Engineer: The target is a rubrerythrin diiron-binding domain-containing protein from Campylobacterales: MNVYEYAMKVEKEGESYYRQMAEKAENSGLKRIFTMLADEEVKHYNIFRNMMKNEDMDLDKLDLITDTETIFKTLNEERDNVNLDSEHIQYYKEAIDREDNSFDFYASKAKELENKKEKEIFLQIANEEKKHKRVLEEIVLYLEEPASWVACAEF

The starting minibinder is: SNDEIKKQLKKFSKEYPQTQARFKRLKSSGDSSSETKAEIKKLLKELRWLEVLINLAEEFLKQ

Backbone model:
Amino acid sequence: MNVYEYAMKVEKEGESYYRQMAEKAENSGLKRIFTMLADEEVKHYNIFRNMMKNEDMDLDKLDLITDTETIFKTLNEERDNVNLDSEHIQYYKEAIDREDNSFDFYASKAKELENKKEKEIFLQIANEEKKHKRVLEEIVLYLEEPASWVACAEF
Amino acid sequence: SNDEIKKQLKKFSKEYPQTQARFKRLKSSGDSSSETKAEIKKLLKELRWLEVLINLAEEFLKQ
């Protein structure tokens, strides 16, 4: 299996996992965020498919950037109605592990690639996976920190 | 352009100490009514969610 076929498989599995998280999420904001993350994985899949076909791609015209403004707005809009279920922490932690593995793979492959344009695409996608991980990490931290600690502590 | 994120981070940085001050005033009031306890829990949830928003805003503003 060549590197692009493997990357496409990784991205397709990632899409499926985020779609399942969106289905399980009770909070509408989290549903939207997981749906957005799944859609980002589809963009990555299509980018790797185009690279495998040896199609000429202009990096300046590719929509590789995770839409952080939309993620942020979604979380902010739901701030009064956040109802995060701790039963789903393991799903969030598994997604974090998947993002770590994807990041390591893409960053490592970028070091092996000679083509400058391909290298930049792998590094940009790796950076986007790191942002996905950061969102999930903050959610896990929120779920794991007991409210009583904040209530008892002086800041 | 992350101009909206920058604007909201400034707003949250102002909101956080205001919310915290209200939380501290209610907690120190000695009022143990169920209404005051519910408001304290609400303010605590707001403080924790503001921390999520602030941390993500700071992360997303890094290049």
């Amino acid at each position: 299996m060549n590197v692009y076929e493997y990357a496409m498989k990784v991205e397709k599995e990632g899409e499926s996992y985020y779609r399942q998280m969106a289905e399980k999420a009770e909070n509408s904001g989290l549903k939207r965020i997981f749906t957005m993350l799944a859609d980002e994985e589809v963009k990555h899949y299509n980018i790797f498919r185009n690279m495998m076909k040896n199609e000429d791609m202009d990096l300046d015209k590719l929509d590789l950037i995770t839409d952080t403004e939309t993620i942020f707005k979604t979380l902010n809009e739901e701030r009064d109605n956040v109802n995060l279920d701790s039963e789903h922490i393991q799903y969030y932690k598994e997604a974090i592990d998947r993002e770590d593995n994807s990041f390591d793979f893409y960053a490592s492959k970028a070091k092996e690639l000679e083509n400058k344009k391909e290298k930049e695409i792998f590094l940009q996608i790796a950076n986007e996976e790191k942002k996905h991980k950061r969102v999930l990490e903050e959610i896990v931290l929120y779920l794991e920190e007991p409210a009583s600690w904040v209530a008892c502590a002086e800041f | 352009s992350n101009d909206e994120i920058k604007k909201q981070l400034k707003k949250f940085s102002k909101e956080y100490p205001q919310t915290q001050a209200r939380f501290k005033r209610l907690k120190s009031s000695g009022d143990s009514s169920s209404e005051t306890k519910a408001e304290i829990k609400k303010l605590l949830k707001e403080l924790r969610w503001l921390e999520v928003l602030i941390n993500l805003a700071e992360e997303f503003l890094k290049q």

Where do they meet?

Analyst: The binder has 63 residues, so higher numbers always mean the target. Its two helices cover target F72, L75, V135 and Y142, a hydrophobic patch bordered by charged E69, R79, R134 and E138. All structures and binding effects here are a prediction model's presumably reasonable guesses, not measurements.

Engineer: With that design as the template, what do Q8Y, F23L and E59S do?

Analyst: Q8 rests on target F72, F23 has no steady contact, and E59 forms a salt bridge with R134. Predicted binding is reduced. Y8 adds K73, but S59 keeps only a hydrogen bond to R134, which may not replace the charge pair.

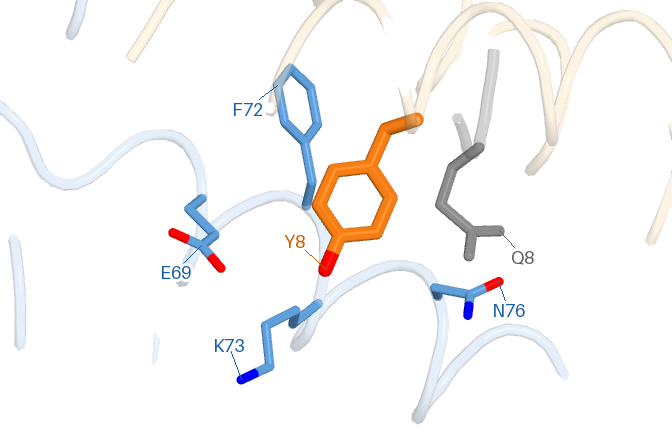
Q8Y near target E69, F72, K73 and N76, with the old side chain gray, the new one orange and target residues blue. Here and below, any dashes link polar atoms that lie close in one sampled model; the text follows the consensus of the predictions, so the two can differ.

Engineer: What about E15H, K27A, R48P and F60W?

Analyst: E15 pairs with target R79, K27 has no steady partner, R48 hydrogen-bonds to the Y142 backbone, and F60 touches T68 and V135. The design is predicted to bind much more weakly. No reliable pose emerges, though proline plausibly disrupts helix 2.

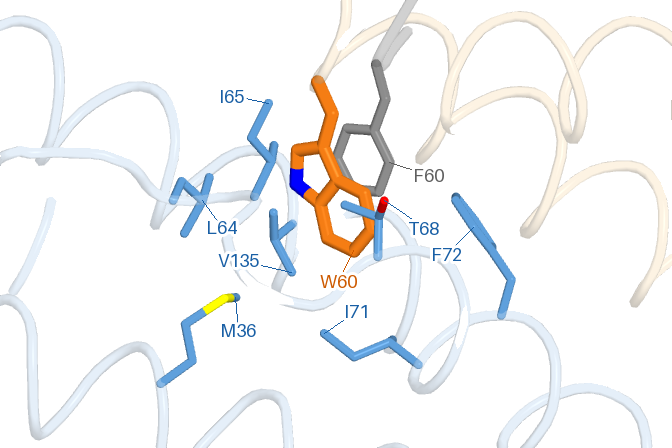
F60W near target T68, I71, F72 and V135.

Engineer: And E4V, K7R, Q8Y and E51R?

Analyst: E4 lies against target E69 and Q8 against F72, while K7 and E51 lack steady contacts. Predicted binding is improved, and this becomes the template. V4 stays on E69, Y8 touches F72 and N76, and R51 pairs with E145 and meets F155. Removing an acid beside E69 and adding a salt bridge may both help, although E59's bridge to R134 is lost.

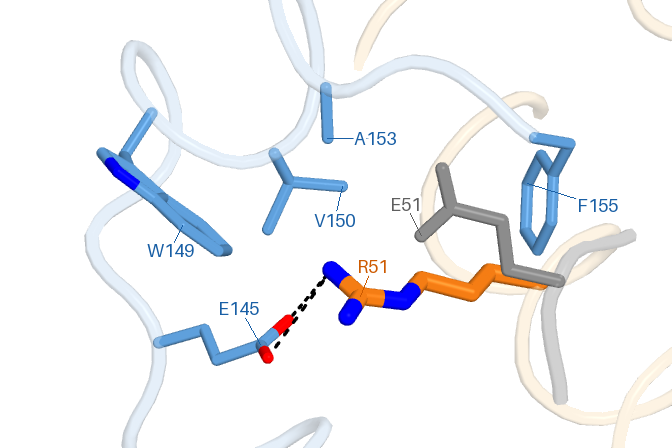
E51R near target E145, W149 and F155.

Engineer: How do S1N, F12M, W49M and E59Q fare?

Analyst: S1 grazes target E69, F12 touches F72 and N76, and E59 touches R134. W49 nestles among L75, R79, V82, L84 and Y142, hydrogen-bonding to the L75 backbone. Predicted binding is greatly reduced. Q59 bonds to R134 and E138, but M12 keeps only F72, and M49 only L75 and R79. Methionine probably cannot replace the broad rings, and it lacks tryptophan's hydrogen-bond donor.

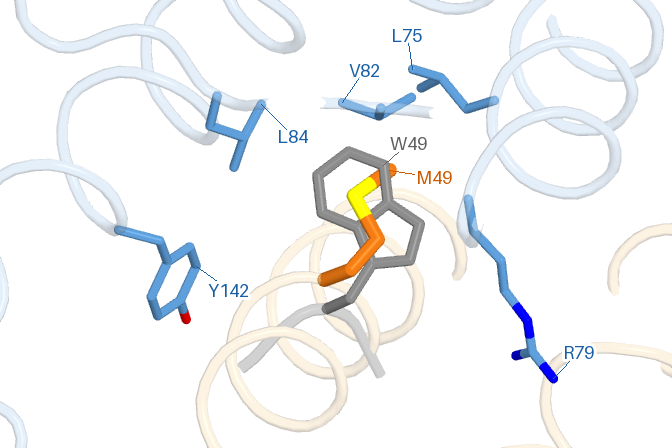
W49M near target L75, R79, V82, L84 and Y142.

Engineer: What happens with V4E, F23V, R51K and E59K?

Analyst: V4 touches target E69, F23 now meets A151, R51 pairs with E145, and E59 rests on R134. This design is predicted to bind more weakly. V23 loses contact, and K51 shifts to W149. K59 pairs with E137 and E138 but sits near positive R134, while E4 faces negative E69. Repulsion and the missing E145 bridge may outweigh the gains.

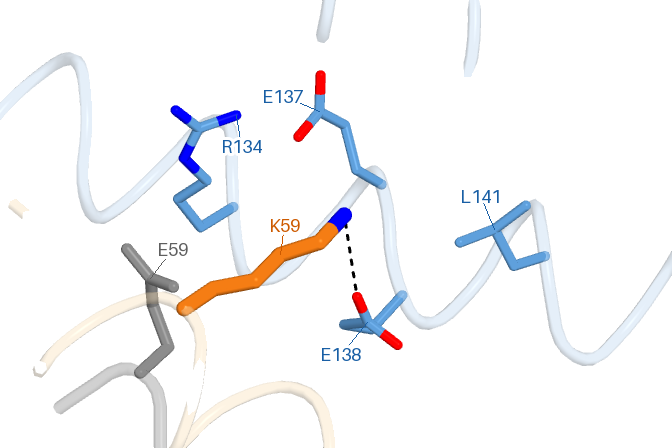
E59K near target R134, E137 and E138.

Engineer: And F12H, R48V, V52M and I54E?

Analyst: F12 covers target F72 and N76, R48 bonds to the Y142 and E145 backbones, V52 touches Y142, and I54 grazes F155. Predicted binding is reduced. H12 and E54 have no steady partners, and M52 moves to E138. V48 meets Y142, W149 and F155, but its side chain cannot donate hydrogen bonds. That and the lost F12 packing are plausible costs.

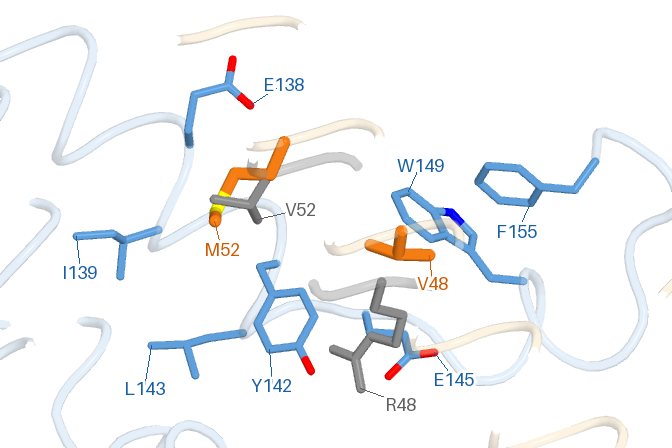
R48V and V52M near target E138, Y142, E145 and W149.

Engineer: What of F12V, K24I, I54Q and E59D?

Analyst: F12 sits on target F72 and N76, K24 lacks a steady contact, I54 brushes F155, and E59 touches R134. The design is predicted to bind more weakly. V12 and Q54 meet F155, and D59 pairs with R134 close to negative E138. The small valine leaves F72, again suggesting that a large hydrophobic ring suits position 12.

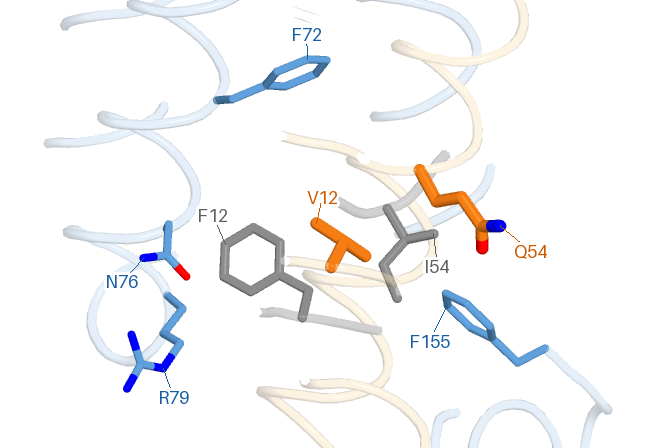
F12V and I54Q near target F72, N76, R79 and F155.

Engineer: What about I5T, V52A and E59D?

Analyst: I5 only grazes target T68 and E69, V52 touches Y142, and E59 touches R134. This design is predicted to bind more tightly and becomes the template. T5 meets F72, A52 skims E138, and D59 pairs with R134. Binder R7 and Y8 gain a salt bridge and a hydrogen bond, respectively, to E69. The smaller side chains may let the helices settle differently, but no single mutation can take credit.

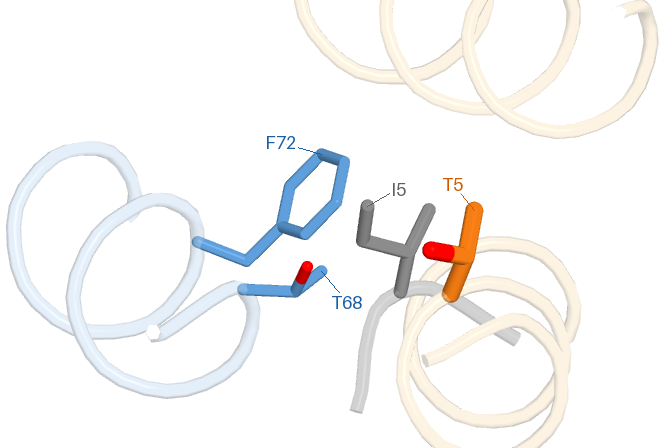
I5T near target T68 and F72, with the old binder laid onto the new pose.

Engineer: How do V4R and Q63S compare?

Analyst: V4 rests on target T68 and E69, and Q63 brushes N127, K130 and K131. Predicted binding is reduced. S63 stays marginal, while R4 pairs with E69 and binder R7 loses that pairing. The design seems to give up packing just to exchange one bridge for another.

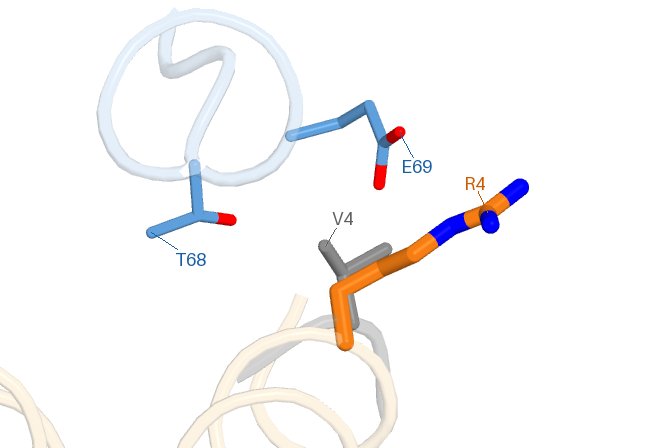
V4R near target T68 and E69.

Engineer: And Y8H, R48A and L56S?

Analyst: Y8 contacts target E69, F72 and K73, R48 bonds to the Y142 and E145 backbones, and L56 sits among F72, R134, V135 and E138. Predicted binding is sharply reduced. The binder cannot be placed with confidence, perhaps because three well-connected side chains shrink at once.

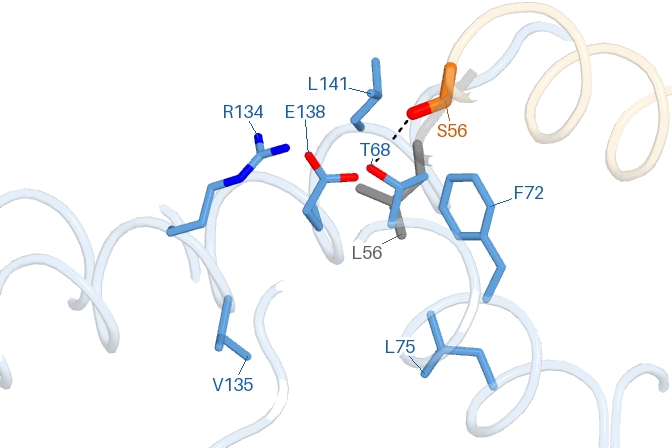
L56S near target F72, R134, V135 and E138.

Engineer: What do E46L and D59Q do?

Analyst: E46 lies near target D80, and D59 pairs with R134 but also neighbors E138. Predicted binding is improved, making this the template. L46 lies against R79, Q59 touches R134 and hydrogen-bonds to E138, and binder R51 regains its E145 bridge. Both mutations remove an acid beside a target acid, which probably relieves repulsion.

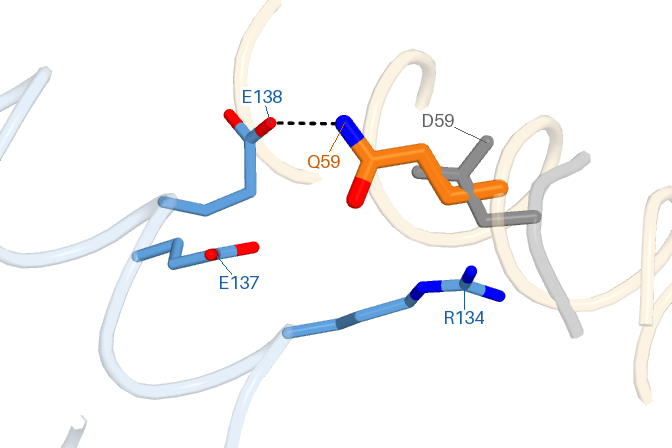
D59Q near target R134, E137 and E138.

Engineer: What about W49F, A57Y and Q59K?

Analyst: W49 contacts target I33, L75, R79, V82 and Y142, A57 touches F72, and Q59 spans R134 and E138. The design is predicted to bind far more weakly, with no dependable pose. Phenylalanine cannot make tryptophan's bond to the L75 backbone, and tyrosine may crowd F72, but both explanations are inferences.

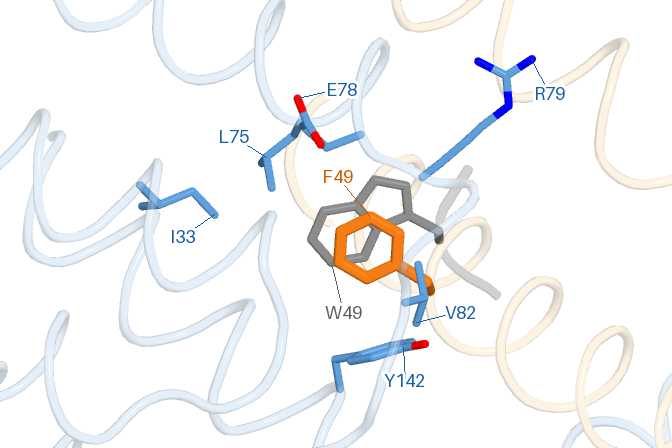
W49F near target I33, L75, R79, V82 and Y142.

Engineer: And L47R with R51K?

Analyst: L47 touches target F155, and R51 pairs with E145. Predicted binding is reduced. Neither replacement holds a steady contact, and binder Q20, F23 and L44 also lose F155. A charge at 47 may unsettle the cluster around that ring, and lysine may lack arginine's reach toward E145.

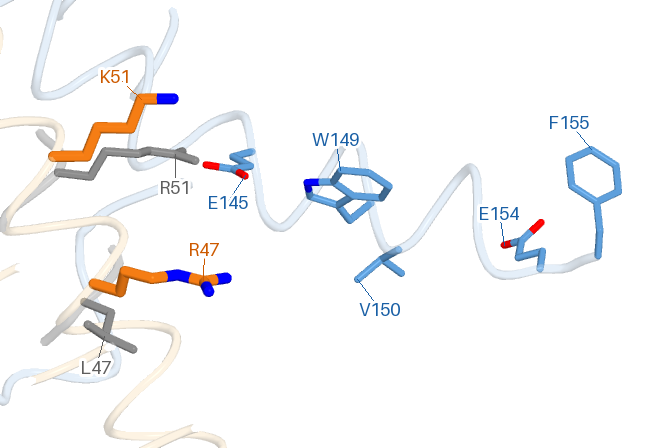
R51K and L47R near target E145, W149 and F155.

Engineer: How do K24Y, K45F and L56K fare?

Analyst: K24 touches target F155, K45 hydrogen-bonds to N83 and the D80 and V82 backbones, and L56 contacts F72, R134, V135 and E138. Predicted binding is greatly reduced, and the pose is uncertain. Phenylalanine cannot supply those loop bonds, and K56 would probably bury a charge against hydrophobic residues.

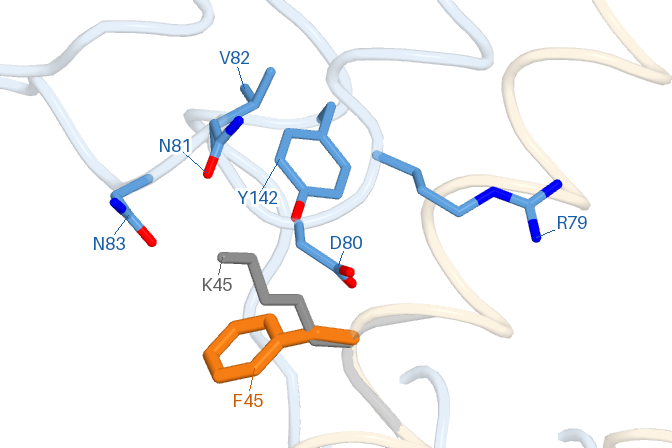
K45F near target D80, V82 and N83, with the variant laid onto the earlier design's pose.

Engineer: What happens with L47I, W49V, L53Y and Q59N?

Analyst: L47 meets target F155, W49 fills the site between L75 and Y142, L53 touches L75, and Q59 bonds to E138. This design is predicted to bind much more weakly. I47 loses contact, V49 keeps only V82, and N59 hardly reaches the target. Y53 bonds to target N27 and the L75 backbone, apparently without making up for the lost packing.

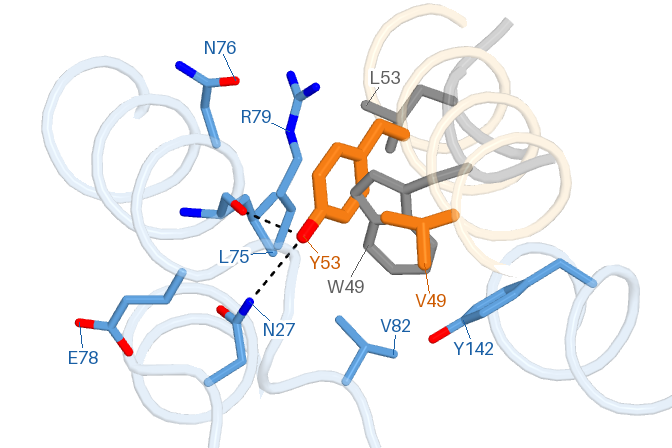
W49V and L53Y near target N27, L75, R79 and V82.

Engineer: And R7K, E15D and R51V?

Analyst: The old residues form salt bridges with target E69, R79 and E145, respectively. Predicted binding is reduced. K7 and D15 keep their bridges, but V51 merely brushes V150, and binder K45 loses its backbone bonds to the loop. Those losses are the likelier cause.

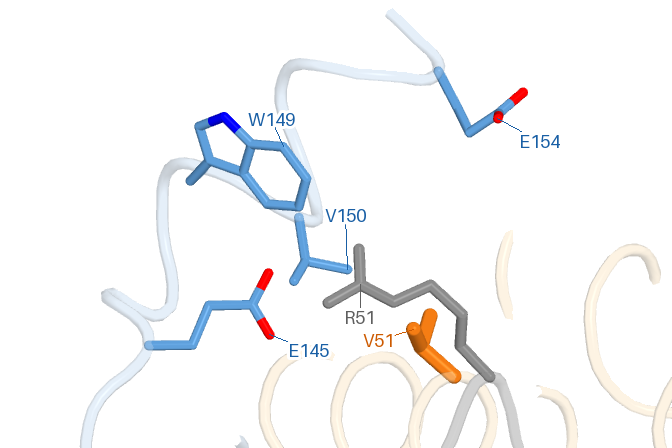
R51V near target E145, W149 and V150.

Engineer: What about R51V with Q59M?

Analyst: R51 pairs with target E145, and Q59 touches R134 and bonds to E138. Predicted binding is strongly reduced. V51 meets W149, and M59 keeps R134 without the hydrogen bond. The drop exceeds that of the previous R51V design, suggesting that the amide at 59 matters, though the accompanying mutations differ.

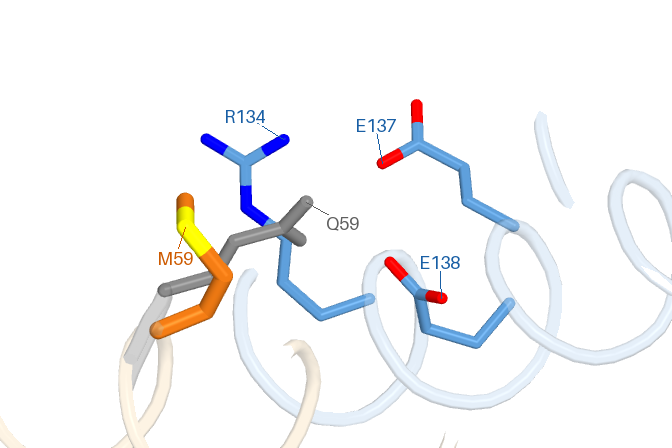
Q59M near target R134, E137 and E138.

Engineer: And L53E with F60L?

Analyst: L53 touches target L75, while F60 lies among T68, I71, F72, K131 and R134. The design is predicted to bind far more weakly. There is no trustworthy pose to explain it, but an acid probably suits L75 poorly, and leucine would cover less surface than the ring.

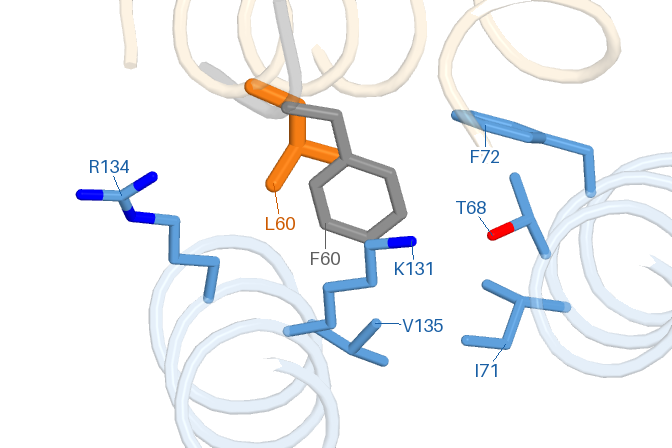
F60L near target T68, I71, F72, K131 and R134, with the variant laid onto the earlier design's pose.

Engineer: Which design is best overall?

Analyst: The template carrying E4V, I5T, K7R, Q8Y, E46L, E51R, V52A and E59Q has a confidently modelled interface and is predicted to bind much more tightly than the start: SNDVTKRYLKKFSKEYPQTQARFKRLKSSGDSSSETKAEIKKLLKLLRWLRALINLAEQFLKQ

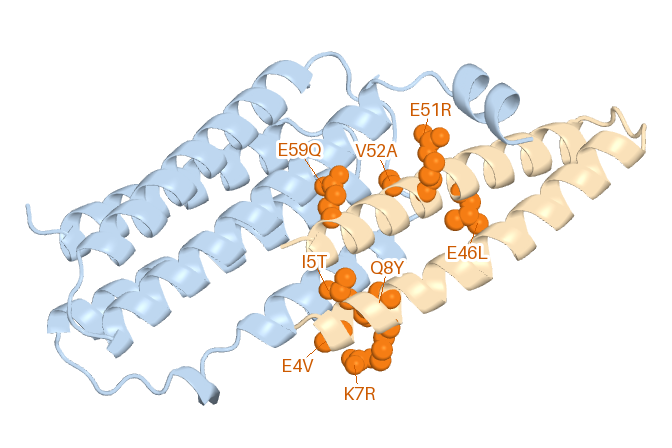
The final complex, with the target pale blue, the binder pale orange and side chains that differ from the start as orange spheres.

Engineer: What does this target want from a binder?

Analyst: The predictions favor a hydrophobic center, with binder F12, L56 and F60 around target F72, L53 on L75, and W49 both packing and bonding to the L75 backbone. Small residues fit at 5, 52 and 57, and nonpolar ones at 4, 46 and 47.

At the rim, they favor binder R7, E15 and R51 opposite target E69, R79 and E145, backbone hydrogen bonds from K45 and R48, and a neutral glutamine at 59 between R134 and E138. They disfavor acids beside target acids, charges at 53 or 56, smaller replacements for the central aromatics, and proline in helix 2. Because the mutations come in groups, each preference remains an inference.